Editing a nanobody against an endonuclease

The target is an endonuclease.

Target sequence: MKIVWHSLPDFPDYEINRMGQIRRKSTGRVLKPFDDRRGYLRVSLNGKNVKVHILVAKMFVPNPHGYPIVDHKKGNKHDNRASQLEWCTIAENTRRAHALGLYPPPQEER

Starting nanobody (both chains are numbered sequentially): QVQLQESGGGLVQPGGSLRLSCAASGTSSLSYDVGWYRQAPGKERELVASITLAGNTEYAESVEGRFTISRDNVKNTLYLQMNSLKPEDTAMYYCRDVFNGSWGQGTQVTVSS

Here is the predicted structure of the unmutated complex.
């Protein structure tokens, strides 16, 4: 399977793939994400801490209706492959978290 | 921020083809998701097709197989190739940058005999 890397438009010094890996374009160094206190993986891009699942979803998961929330289909916040993410409404995100017995997600994600 | 200009609309007979273009101008480029939407008189605006920056597409069922969305990220331009046009495709067509919320002013497509 060939890994395809795409430039991030908001962070042009970095590339991302559909497996949720992010690398610095100039060196090819794959960044090591860190867990925030709520279980989401983040990377530091030019000094800004950005959620990995948001970057992956913006790049690879269509959002034609403009839904505000990126959700993990199976509730695993560390699984940021594009195939495991979907755009949804706030109501759908809340229903899924409750049905899976998971912590409630934050009301506003940035 | 992003200024979007649609072009390529017109009057065409059933079974004909048109190619719509949407150019972004100003200091910004098309961002992540961009798409084509349409609104016929008296109807709600509806999705026609969308495409992510990585090239992943979605189509409305009514146009799948007949319409093809594409983007040129170097030229900052979004396209819609419309084949096998039907009278039901008559509408004002708009491009949209989904994450910026920007809409173009629209281009009219009229399919009539």
């Amino acid at each position: 399977m060939k890994i395809v890397w795409h430039s991030l438009p908001d962070f042009p010094d970095y590339e991302i793939n559909r497996m949720g890996q992010i690398r610095r374009k100039s060196t090819g160094r794959v960044l090591k994400p860190f867990d925030d206190r709520r279980g989401y993986l983040r990377v530091s891009l030019n000094g800004k801490n950005v959620k990995v699942h948001i970057l992956v979803a913006k790049m690879f998961v269509p959002n034609p209706h403009g839904y505000p929330i990126v959700d993990h289909k199976k509730g695993n916040k560390h699984d940021n492959r594009a195939s495991q993410l979907e755009w949804c409404t706030i109501a759908e995100n809340t229903r899924r978290a409750h049905a899976l017995g998971l912590y409630p997600p934050p009301q506003e994600e940035r | 921020q992003v200024q979007l200009q649609e072009s390529g609309g017109g009057l065409v007979q059933p079974g004909g083809s048109l190619r719509l273009s949407c150019a972004a101008s100003g200091t910004s480029s098309l961002s992540y998701d961009v798409g084509w939407y349409r609104q016929a008189p008296g109807k709600e605006r509806e999705l026609v097709a969308s495409i992510t920056l990585a090239g992943n597409t979605e189509y409305a069922e009514s146009v799948e197989g007949r319409f093809t969305i594409s983007r040129d990220n170097v030229k900052n331009t979004l396209y819609l190739q419309m084949n096998s046009l039907k009278p039901e495709d008559t509408a004002m067509y708009y491009c949209r940058d989904v994450f910026n919320g920007s809409w173009g002013q629209g281009t009219q497509v009229t399919v009539s005999s």

All structures and binding changes here are computational predictions rather than experimental observations.

With Y32F + T52S, the binder's predicted hold on the target loosens sharply, and the starting design remains the baseline. Binder Y32, in CDR1, lies against target P9, D10, K58 and M59 and hydrogen bonds to D10, while T52, in CDR2, rests on target P62. The edits remove a hydroxyl and a methyl, respectively. The variant has no reliable pose, and the two losses can't be separated.

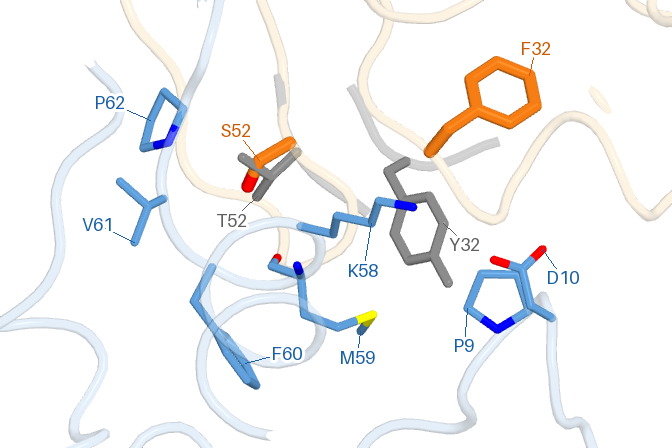
Y32F + T52S overlaid on the earlier pose, with old side chains gray, new ones orange and target residues, including P9, D10 and P62, blue. Each close-up shows one of several predicted models, with close polar atoms joined by dashes; the text follows the consensus of the predictions, so the two can differ.

The call for F99L is that predicted binding is far down. Binder F99, in CDR3, sits against target K58, N63 and W87, and with leucine the model can't place the binder with confidence. Leucine is still hydrophobic, so I infer that the ring's size and flat face matter beside the tryptophan and the lysine's long chain.

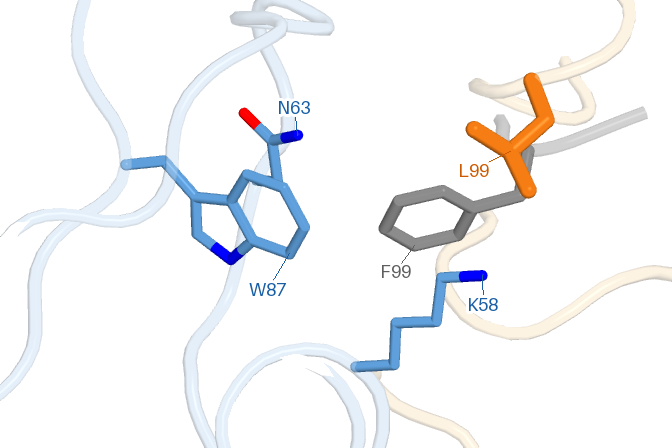
F99L beside target K58, N63 and W87.

For S50G + V98P, the computed effect is strongly unfavorable. Binder S50 (CDR2) only grazes target P62 and P64, and V98 (CDR3) brushes target N63 and G66, yet no dependable pose remains. Such light contacts explain little. Glycine frees the backbone and proline restricts it, so either could distort the binding surface.

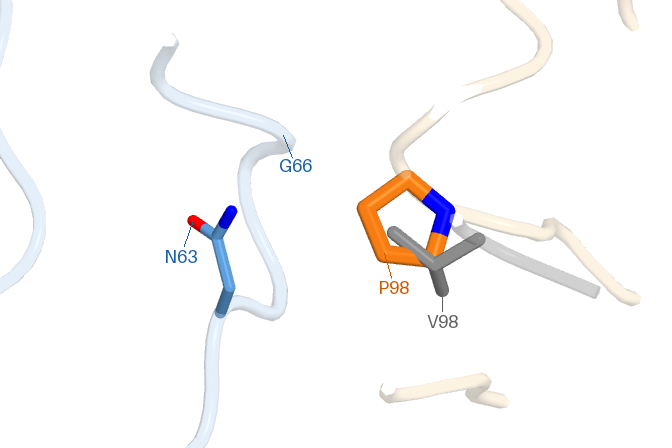
V98P near target N63 and G66.

Relative to the baseline, N56D + G101K strengthens the predicted association. Binder N56, in CDR2, only skims target R18, M59, F60 and P62. Aspartate is about the same size but negative, and it forms a salt bridge with R18 while settling against F60 and P62. Binder R96 also gains a hydrogen bond to the target's P64 backbone. Position 101, in CDR3, makes no lasting contact either way. The salt bridge is the likelier explanation, though it isn't isolated. Both edits enter the baseline.

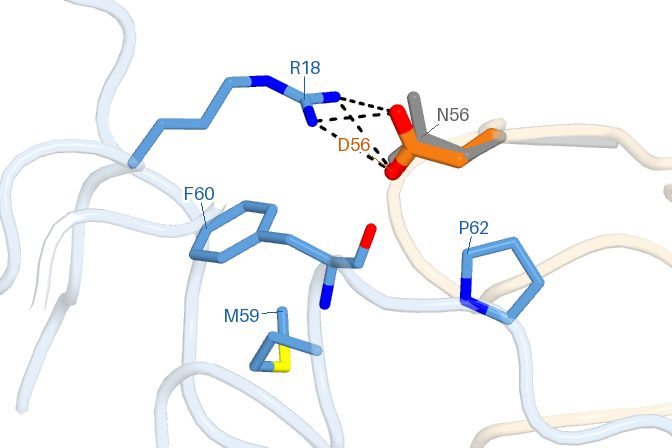
N56D with target R18, M59, F60 and P62.

Taking T52S alone, predicted binding goes down. In this baseline, binder T52 hydrogen bonds to the target's M59 backbone and touches P62. Serine keeps both and adds contact with target F60, and binder A54 gains a backbone hydrogen bond to M59, but R96 loses its bond to target P64. Threonine's branched shape may help seat the binder, although the contacts give no clear answer.

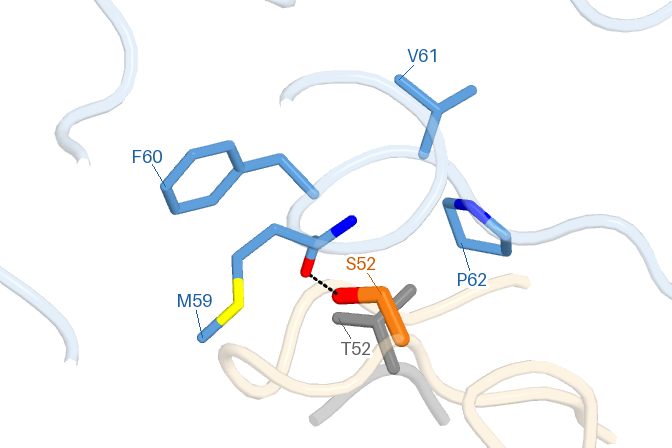
T52S next to target M59, F60, V61 and P62.

The model's output for T52S + F99E is severely impaired binding, with no trustworthy pose. Serine alone cost less and kept a pose, which points to glutamate as the larger problem. It replaces the binder's ring against target K58 and W87 with a charged group, and any attraction to the lysine apparently can't make up for that.

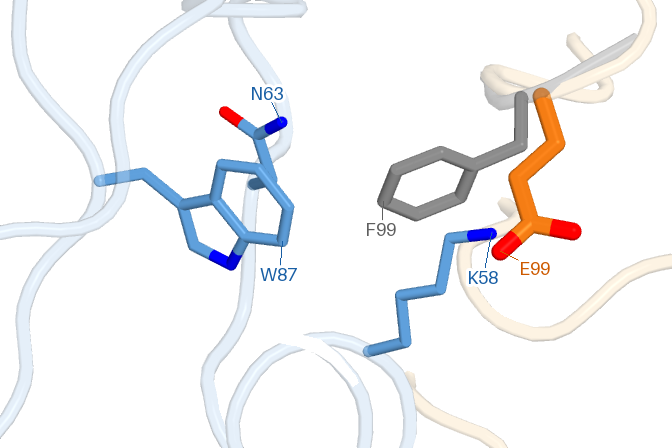
F99E overlaid on the earlier pose, by target K58, N63 and W87.

With L53F + F99D, the predicted grip becomes much weaker and the binder's placement is uncertain. Binder L53, in CDR2, covers target P9 and M59, a nonpolar patch that could plausibly take phenylalanine. Aspartate at 99 again removes the ring from target K58 and W87. I suspect that edit, given F99L, but the pairing leaves L53F unjudged.

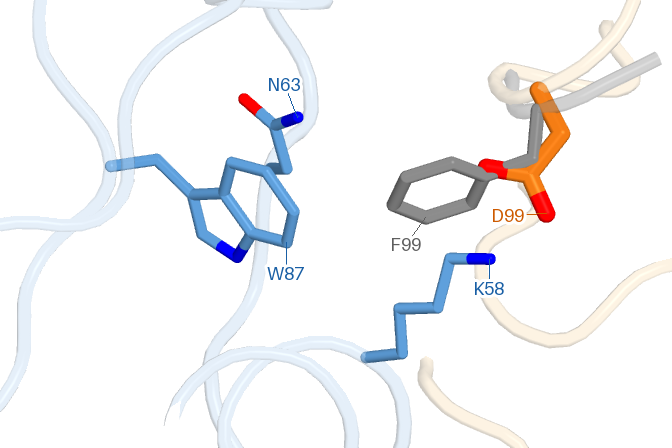
F99D overlaid on the earlier pose, by target K58, N63 and W87.

For Y32R + S50N, the prediction is a steep drop in binding, without a settled pose. Arginine might in principle pair with target D10, but it gives up the tyrosine ring against P9 and M59 and brings positive charge near K58. Asparagine adds bulk where binder S50 just reaches target P62 and P64. Either could be responsible.

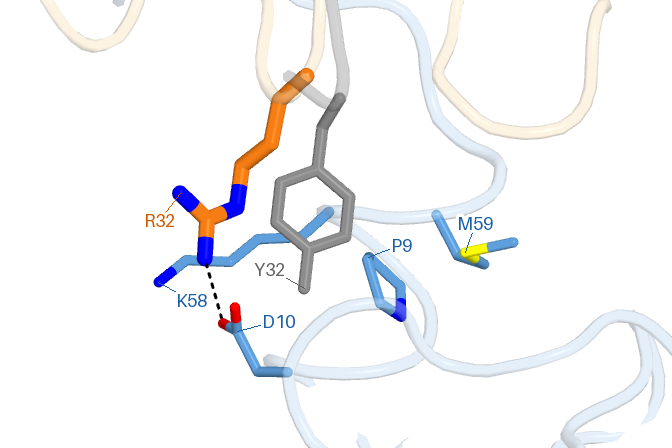
Y32R among target P9, D10, K58 and M59.

Y32E + V98F comes out as highly unfavorable for modelled binding, again with no credible pose. Glutamate removes the binder's ring at 32 and puts a negative charge by target D10, the tyrosine's hydrogen-bond partner. Phenylalanine greatly enlarges a side chain that only skirted target N63, P64 and G66. Repulsion and crowding are both plausible.

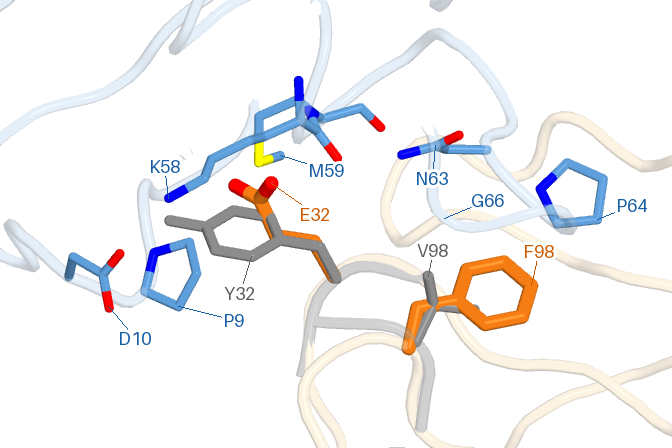
Y32E + V98F overlaid on the earlier pose, with target residues including D10, K58, N63 and G66.

Compared with the baseline, A54L + F99G greatly weakens the predicted association and leaves the pose unresolved. Binder A54, in CDR2, nestles against target H6 and F60, where leucine may not fit. Glycine removes the whole side chain facing target K58 and W87. Since even leucine was costly at 99, this says little about position 54.

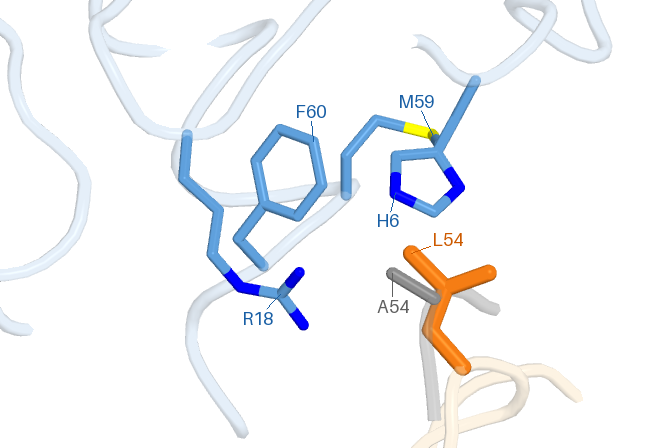
A54L near target H6, R18, M59 and F60.

On V98Y, predicted binding falls a long way. Where the binder's valine made glancing contacts, tyrosine lies against target G66 and hydrogen bonds to its backbone. Binder T52 also reaches target V61, and A54 gains a backbone bond to target M59, while R96 loses its bond to target P64. The contacts don't account for so large a drop. Perhaps the big ring shifts how the binder sits, so new contacts come with a poorer overall fit.

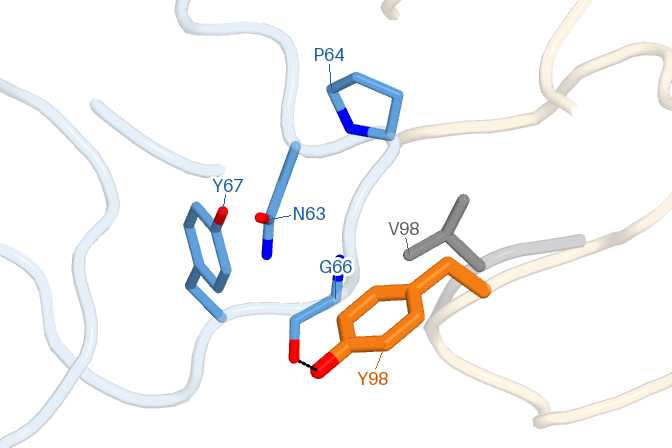
V98Y alongside target N63, P64, G66 and Y67.

For T52M, the model reports impaired binding. Methionine spreads over target F60, V61 and P62, but has no hydroxyl to bond with the M59 backbone. In CDR1, binder Y32 loses its packing against target D10, and D33 its packing against target P62 and N63. With serine also worse, the site seems to suit threonine's combination of compact branching and a hydroxyl.

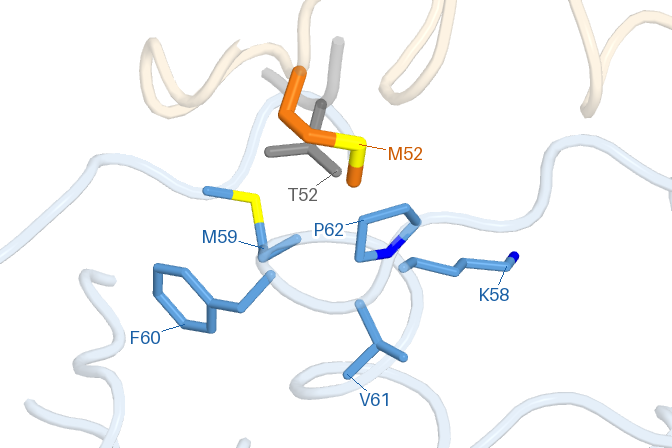
T52M with target K58, M59, F60, V61 and P62.

With S50L, the computed hold slackens drastically, and no convincing pose emerges. The binder's serine hardly meets target P62 and P64, and leucine might look like a good partner for two prolines. More likely there is too little room. A light contact doesn't necessarily mean a cavity is waiting to be filled.

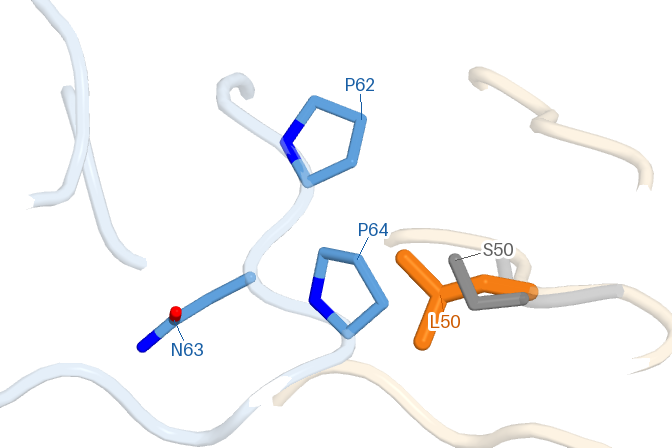
S50L facing target P62, N63 and P64.

The call on D33Q is that predicted binding is up. Binder D33 touches target P62 and N63 and hydrogen bonds to the N63 backbone. Glutamine keeps that bond and the P62 contact, and also bonds to the backbone of target A57, K58 and V61, where a helix gives way to a loop. It reaches farther than aspartate and can donate hydrogen bonds as well as accept them, which probably suits the carbonyls there.

Binder E58 also gains contact with target P62. The gain survives the loss of T52's bond to target M59, A54's contact with H6 and D56's with P62. Q33 joins the baseline.

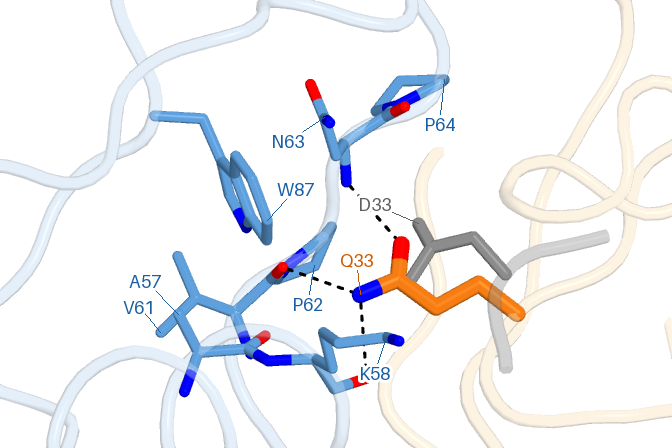
D33Q with target A57, K58, V61, P62 and N63.

The predicted effect of Y32H + E58W is very unfavorable. Histidine still meets target P9, K58 and M59 but no longer reaches D10. In the binder's CDR2, tryptophan touches target P62 and P64 just as E58 did. Binder Q33 loses its bond to target A57, though it gains packing against N63, S50 closes on P64, and T52 regains its bond to M59. Losing the D10 bond is a reasonable suspect, but the bulky tryptophan could also contribute.

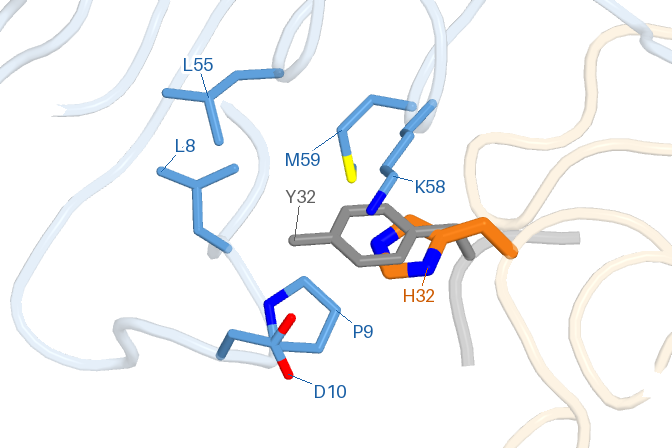
Y32H among target P9, D10, K58 and M59.

Against the baseline, Q33L + D56E leaves the predicted association far weaker, with no well-defined pose. Leucine's side chain can't make binder Q33's hydrogen bonds to the target backbone. Glutamate keeps D56's charge, but its extra length may misalign the salt bridge with target R18. I suspect the lost amide more, though neither edit is tested alone.

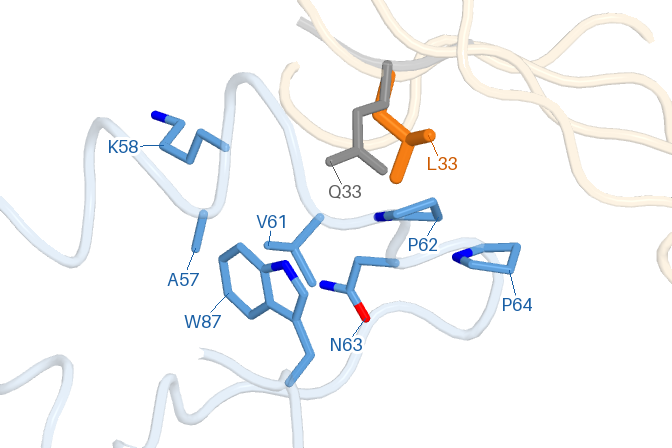
Q33L overlaid on the earlier pose, near target A57, K58, V61 and N63.

With L53Y + V98I, expected binding goes up. The partners stay the same: binder 53 covers target P9 and M59, and binder 98 touches target N63. Binder T52 recovers its bond to the M59 backbone, and A54 its contact with target H6. A ring may cover proline and methionine more fully, and isoleucine may fill a little space without tyrosine's bulk at 98. The credit can't be divided, and both edits carry forward.

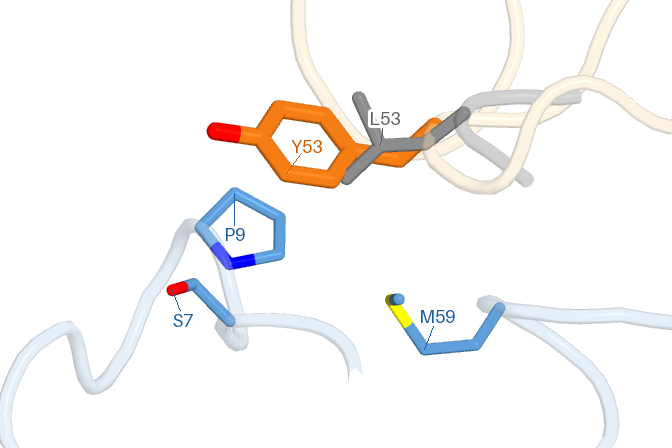
L53Y beside target S7, P9 and M59.

The model's verdict on Y53T + I98V is reduced binding, so the baseline stands. The binder's threonine still touches target P9 and M59 but offers less surface, and valine only brushes target N63 and P64 where isoleucine sat firmly against N63. Both side chains shrink, so poorer packing at either site could explain it.

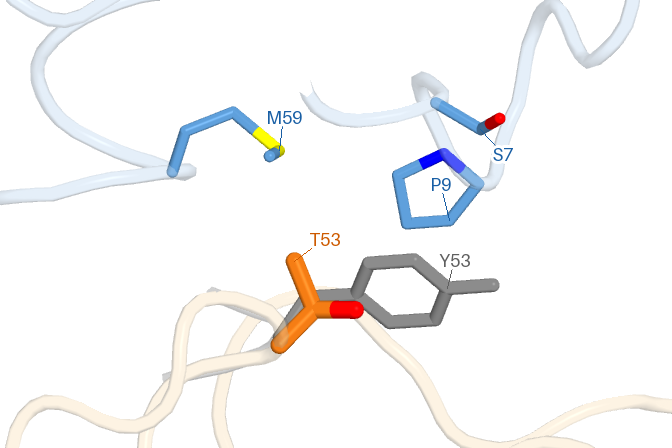
Y53T beside target S7, P9 and M59.

The best design overall is the starting nanobody with D33Q + L53Y + N56D + V98I + G101K. It has a confidently modelled interface and is predicted to bind far better than the start.

Final sequence: QVQLQESGGGLVQPGGSLRLSCAASGTSSLSYQVGWYRQAPGKERELVASITYAGDTEYAESVEGRFTISRDNVKNTLYLQMNSLKPEDTAMYYCRDIFNKSWGQGTQVTVSS

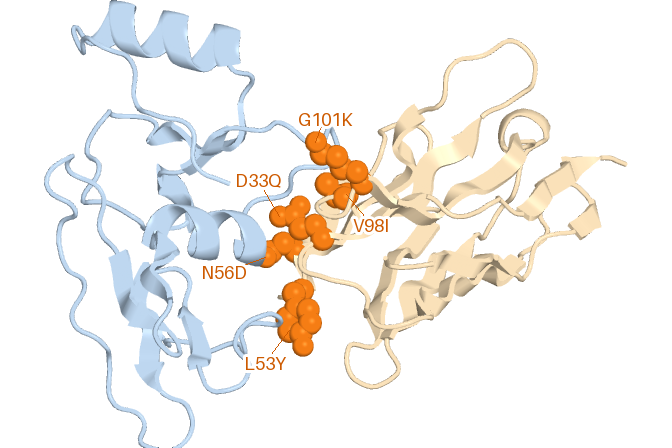
The whole final complex, with the target pale blue, the binder pale orange and the changed side chains as orange spheres.

The predictions favor a binder that combines aromatic packing with precisely placed polar groups. They favor F99 against target K58 and W87, and Y32 across target P9, K58 and M59 with its hydroxyl reaching D10. Every variant replacing either fares much worse, though only F99L isolates the effect. Y53 over target P9 and M59 is favored together with a medium-sized, branched I98 against target N63.

Much of the polar recognition involves the target's backbone. Glutamine at binder 33 is the clearest single gain, bonding along the stretch from A57 to N63. Binder T52 bonds to M59, and framework Y37 and CDR3 R96 bond to P64, with framework L47 lying against that proline. Aspartate at binder 56 supplies a partner for target R18, while the accompanying K101 has no evident contact role.

The predictions argue against giving up the rings at binder 32 and 99, exchanging T52 for serine or methionine, and adding bulk such as leucine at 50 or tyrosine at 98. Keeping binder 54 small beside target H6 and F60 is a more tentative preference.